A nanobody against an Actinomycetes RelE/StbE family addiction module toxin

The surface covered by the starting nanobody comprised an exposed strand near the toxin's N-terminus, the loop preceding it, and adjacent helical and strand residues. The binder met it mainly through CDR2 and CDR3. All structures and binding effects were computed, not measured, and may be mistaken.

Target sequence: MSVRWSIEFSEEVRIWYAGLTPTGKASTDRVLERLALQGNMLRMPHSRPLGDGLHELRFSCENVNRRITYVFDPDRRVVTLTTFRKQRQNERTEVLRARRAQAAHEASRHAEEKNGRRS

Starting binder sequence: QVQLQESGGGLVQAGGSLRLSCTASGRTSSLGAMGWFRQAPGKEREFVATVNWSGTSTDYADSVKGRFTISRDNAKNTVYLQMNSLKPEDTAVYYCAATEFYWTTNREDYDYWGQGTQVTVSS

Residues were numbered sequentially along each chain, not by an antibody scheme. Mutations were made in the binder, each on the current lead, the best design up to that point.

(1) Asparagine in place of Tyr102 brought a large decline in predicted affinity from the starting design. This CDR3 tyrosine had paired its backbone with target Ile7, packed against Ile7, Phe9, Tyr17, Asp29 and Leu32, and hydrogen-bonded to Asp29. The variant could not be placed reliably, suggesting that the ring anchored the complex.

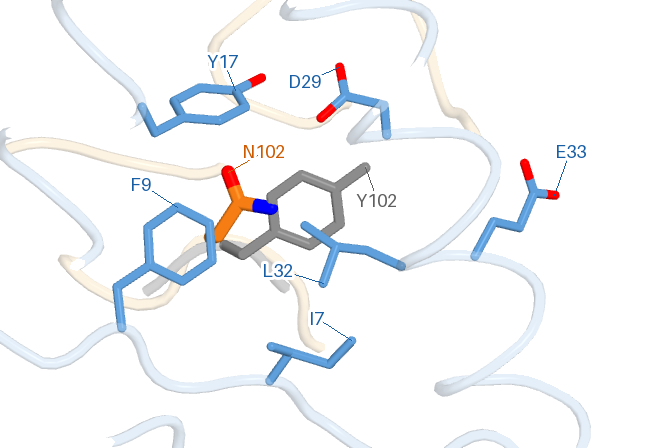
Asparagine in place of Tyr102 near target Ile7, Phe9, Tyr17, Asp29 and Leu32, with the old side chain gray, the new one orange and target residues blue. The close-ups each come from a single predicted structure, whose polar contacts are dashed; the text counts only contacts that most of the models share.

(2) With phenylalanine in place of Trp103 in CDR3, the binder was predicted to bind more tightly, and this variant became the current lead. Both rings lay against target Arg4, and the backbone bond to Ile7 persisted. Several CDR2 contacts with target Glu33 disappeared, so the contacts did not explain the gain.

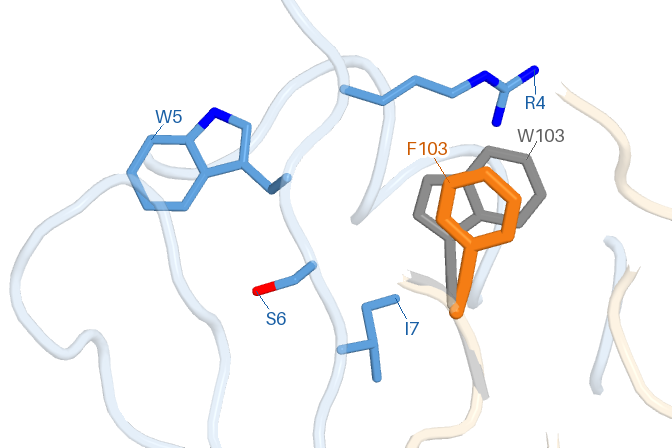
Phenylalanine in place of Trp103, beside target Arg4, Trp5, Ser6 and Ile7.

(3) Asparagine in place of Asp109 improved predicted binding and was carried forward. This CDR3 position gave up a salt bridge with target Arg77 and only grazed Ser6. Binder Ser57 and Thr104 gained hydrogen bonds to target Arg4 and Ser6, respectively, while binder Trp53 traded Lys25 for Ala18 and Tyr102 stopped packing on Asp29. The resettled interface may have outweighed the lost ion pair.

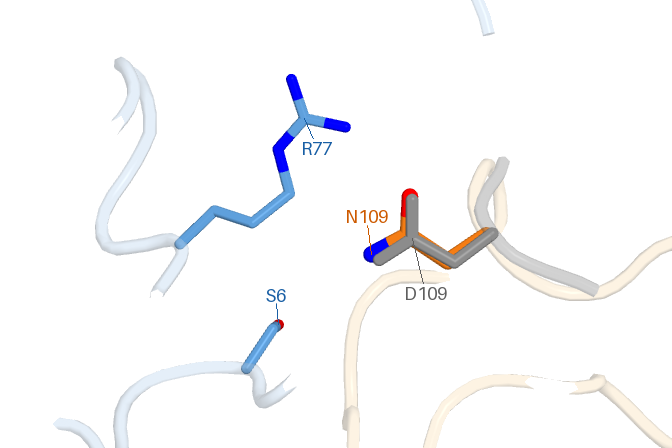
Asparagine in place of Asp109, with target Ser6 and Arg77.

(4) The computed outcome of isoleucine in place of Ser54 was a loss of binding. The CDR2 serine had hydrogen-bonded to target Asp29, whereas isoleucine rested against Lys25. Nonpolar contact was apparently a poor substitute for a hydroxyl beside the carboxylate.

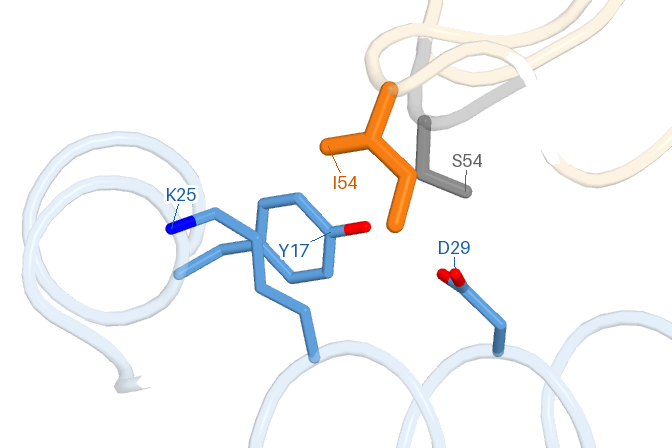
Isoleucine in place of Ser54, near target Tyr17, Lys25 and Asp29.

(5) The variant with alanine in place of Ser57 was predicted to bind far less strongly than the current lead. Serine had linked CDR2 to target Arg4 and Glu33 by hydrogen bonds, but alanine held no lasting contact. The binder shifted and its Trp53 left target Ala18, perhaps because a methyl group could not brace the loop.

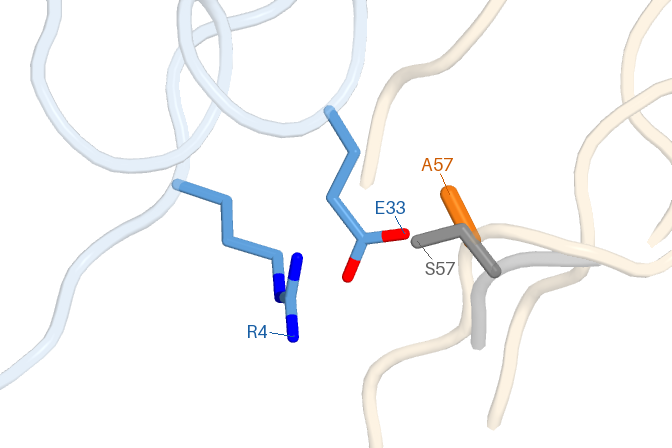
Alanine in place of Ser57, with target Arg4 and Glu33.

(6) Isoleucine in place of Phe101 produced a steep decline in predicted affinity. The CDR3 ring had covered target Ser6, Ile7, Glu8 and Arg77; the shorter, β-branched side chain reached only Glu8, which probably accounted for the decline. Binder Asn109 gained a hydrogen bond to target Arg77, and binder Ser57 lost its bond to Arg4.

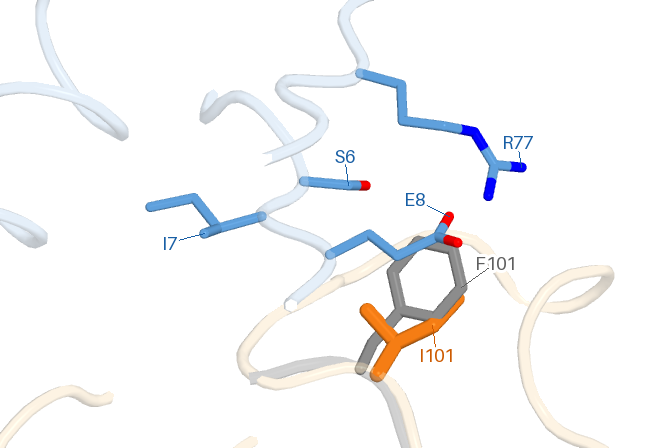
Isoleucine in place of Phe101, beside target Ser6, Ile7, Glu8 and Arg77.

(7) With tyrosine in place of Thr104, the binder was modelled as binding much less tightly. The CDR3 threonine had both packed against and hydrogen-bonded to target Ser6. No dependable binding mode emerged for the variant, possibly because the ring was too bulky so close to the strand.

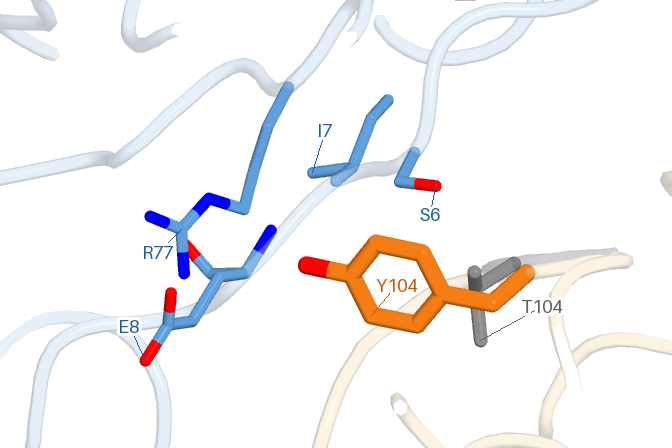
Tyrosine in place of Thr104, laid onto the earlier design's pose, with target Ser6, Ile7, Glu8 and Arg77.

(8) Lysine in place of Ser54 greatly weakened predicted binding. Rather than pairing with target Asp29, the lysine bonded to the backbone of Pro22 and lay against Lys25, where like charges may have repelled. Binder Trp53 and Ser57 also lost contacts with target Ala18 and Arg4, respectively.

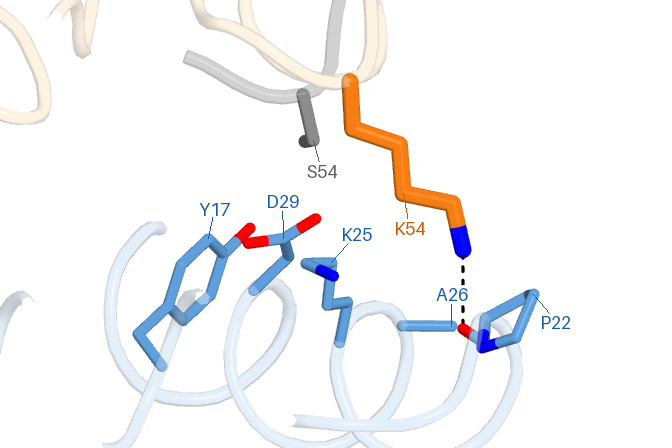
Lysine in place of Ser54, near target Pro22, Lys25 and Asp29.

(9) The predicted outcome of aspartate in place of Tyr102 was a large loss of binding. The complex could not be modelled with confidence. A short carboxylate presumably suited neither the ring's nonpolar neighbors nor target Asp29, the hydroxyl's likely partner.

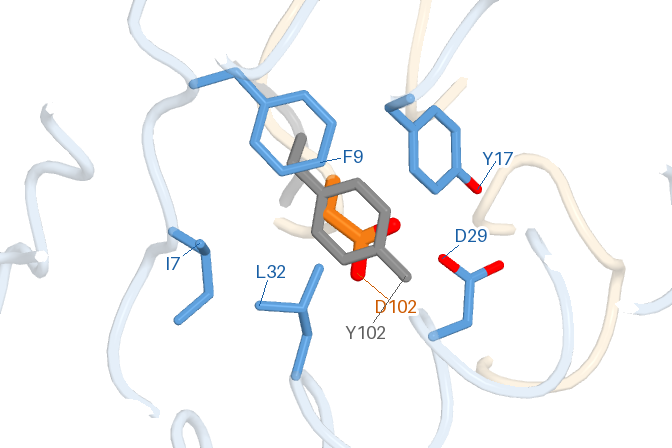
Aspartate in place of Tyr102, with target Ile7, Phe9, Tyr17, Asp29 and Leu32.

(10) The variant with isoleucine in place of Tyr102 was expected to bind far less strongly than the current lead. It kept the backbone bond to target Ile7 and the packing on Ile7 and Phe9, but lost Tyr17, Leu32 and Asp29. Binder Trp53 moved from Ala18 to Lys25, and binder Glu100 gained a backbone bond with Arg14. Hydrophobicity without tyrosine's reach and hydroxyl seemed insufficient.

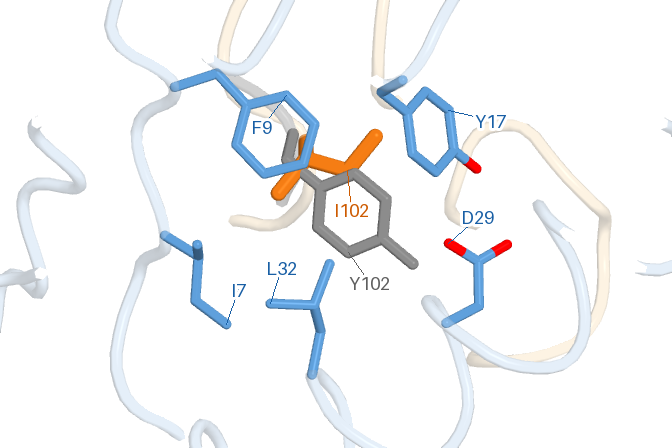
Isoleucine in place of Tyr102, with target Ile7, Phe9, Tyr17, Asp29 and Leu32.

(11) Tyrosine in place of Thr58 left predicted affinity about level with the current lead and was not retained. This CDR2 position bonded to target Arg4 through its backbone in both designs, so the side chain probably mattered little. Binder Trp53 lost its packing on target Tyr17 and Ala18, and binder Thr56 its bond to Asp29, at no evident net cost.

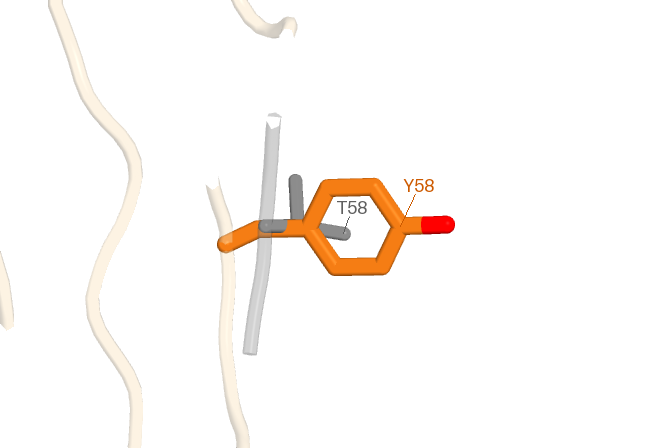
Tyrosine in place of Thr58, with no target residue near enough to be drawn.

(12) With isoleucine in place of Ser57, the binder was predicted to bind more tightly, and the variant became the current lead. Hydrogen bonds to target Arg4 and Glu33 gave way to packing against Glu33, while binder Phe101 lost contact with Ile7. Taken with the alanine variant, this suggested that the position needed to engage Glu33, and that nonpolar bulk could serve better than a hydroxyl.

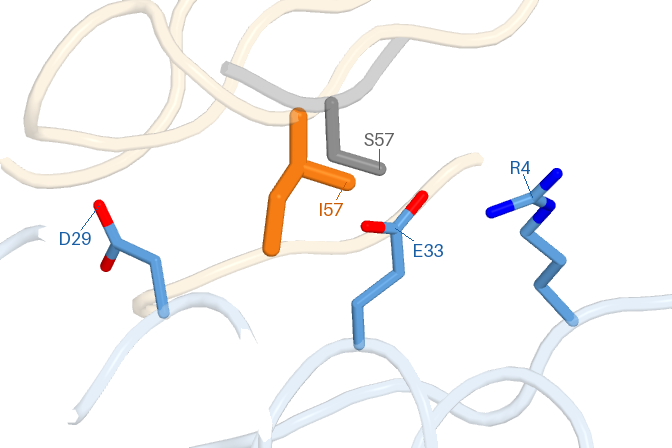
Isoleucine in place of Ser57, with target Arg4, Asp29 and Glu33.

(13) Aspartate in place of Asn109 weakened predicted binding. The reversion replaced a glancing contact with target Ser6 by the original salt bridge to Arg77. The contacts did not explain the loss, although the cost of desolvating a charge may have contributed.

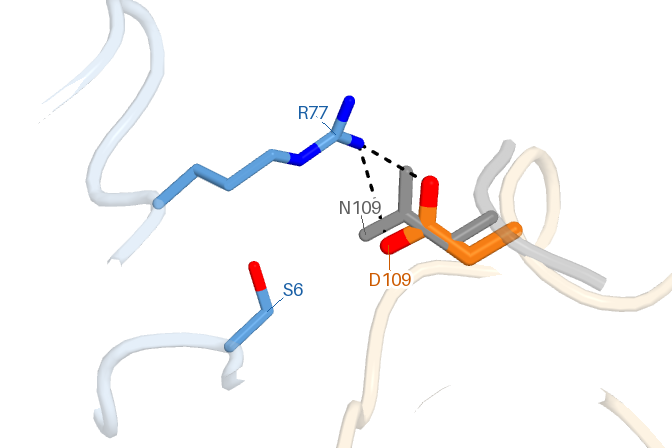
Aspartate in place of Asn109, with target Ser6 and Arg77.

(14) The computed outcome of asparagine in place of Tyr102, now on the current lead, was a large loss of binding. The backbone bond to target Ile7 survived, but the side chain touched only Phe9. New contacts from binder Asn52, Ser54 and Phe103, to target Asp29, Lys25 and Ile7 respectively, apparently could not replace the ring.

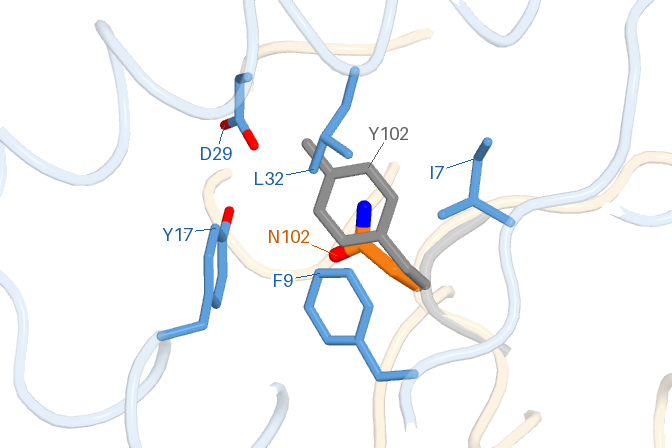
Asparagine in place of Tyr102, with target Ile7, Phe9, Tyr17, Asp29 and Leu32.

(15) The variant with serine in place of Tyr102 was predicted to bind much less strongly than the current lead. Its position on the target was uncertain. Serine retained a hydroxyl, but was presumably too short to reach target Asp29 or fill the space beside Phe9, Tyr17 and Leu32.

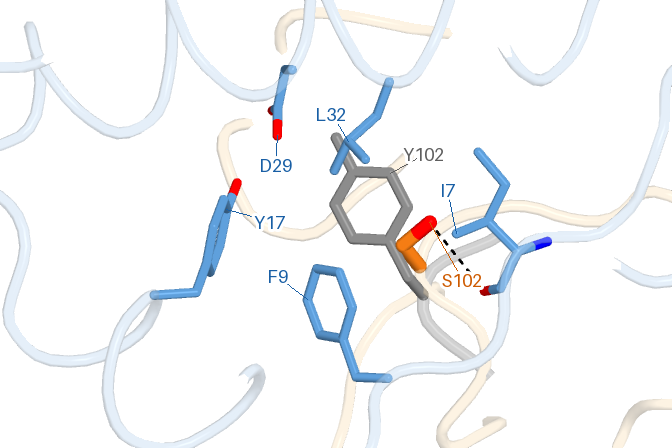
Serine in place of Tyr102, with target Ile7, Phe9, Tyr17, Asp29 and Leu32.

(16) Methionine in place of Phe101 gave no real departure in predicted affinity, and phenylalanine was kept. Methionine covered the same target residues, Ser6, Glu8 and Arg77. Set against the isoleucine variant, this implied that reach mattered more than aromaticity.

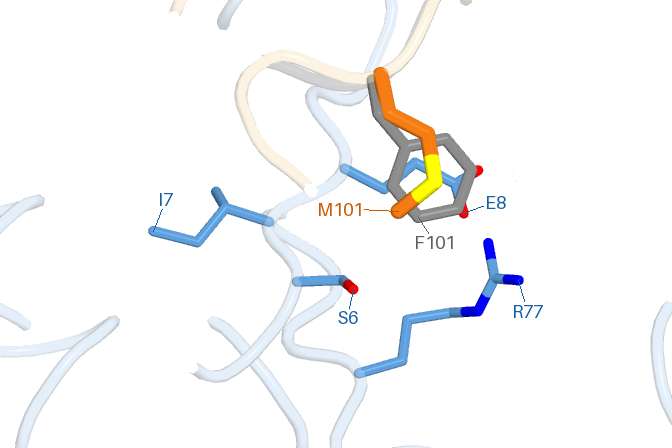
Methionine in place of Phe101, beside target Ser6, Ile7, Glu8 and Arg77.

(17) With valine in place of Phe103, the binder was modelled as binding far less tightly. Valine still touched target Arg4 but lost the packing on Ala36 and the backbone bond to Ile7, although binder Phe101 regained Ile7. The ring probably helped hold CDR3 against the strand.

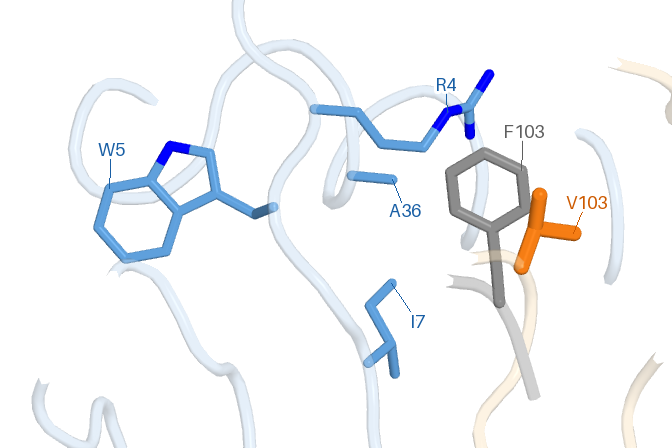
Valine in place of Phe103, with target Arg4, Trp5, Ile7 and Ala36.

(18) Glycine in place of Phe103 sharply weakened predicted binding. No credible placement of the binder was obtained. Removing the ring that had lain against target Arg4 and Ala36 probably left a gap and loosened the loop.

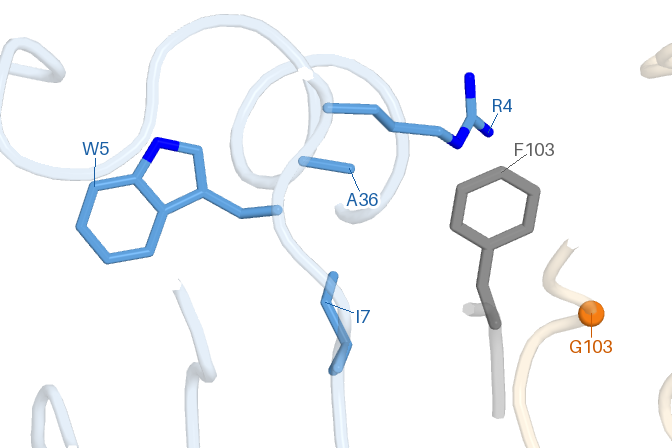
Glycine in place of Phe103, with target Arg4, Trp5, Ile7 and Ala36.

The best design overall was variant 12, which carried Ile57, Phe103 and Asn109. It was predicted to bind far better than the starting nanobody, with a confidently modelled interface.

Final binder sequence: QVQLQESGGGLVQAGGSLRLSCTASGRTSSLGAMGWFRQAPGKEREFVATVNWSGTITDYADSVKGRFTISRDNAKNTVYLQMNSLKPEDTAVYYCAATEFYFTTNRENYDYWGQGTQVTVSS

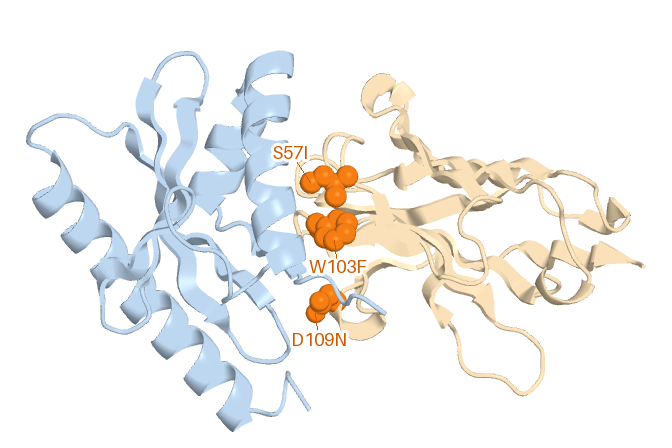
The whole final complex, with the target pale blue, the binder pale orange and side chains differing from the start as orange spheres.

The predictions favored an interface carried by binder residues 101 to 104, with the backbones of 102 and 103 bonded to target Ile7. Position 102 called for tyrosine, packing among target Ile7, Phe9, Tyr17 and Leu32 and bonding to Asp29; every replacement tested fared far worse. Position 103 favored an aromatic ring against target Arg4 and Ala36, preferably phenylalanine, and not valine or glycine. Position 101 suited phenylalanine or methionine across target Ser6, Glu8 and Arg77, but not isoleucine. At 104, a compact threonine bonded to target Ser6 was preferred to tyrosine.

In CDR2, the predictions favored a small hydroxyl at 54 beside target Asp29, avoiding isoleucine and lysine. They favored isoleucine at 57 against Glu33, with alanine the poorest choice tested. Binder Trp53, never varied, added packing on target Phe9, Arg14, Tyr17 and Ala18. At 109, neutral asparagine was favored over aspartate, even though aspartate formed a salt bridge with target Arg77.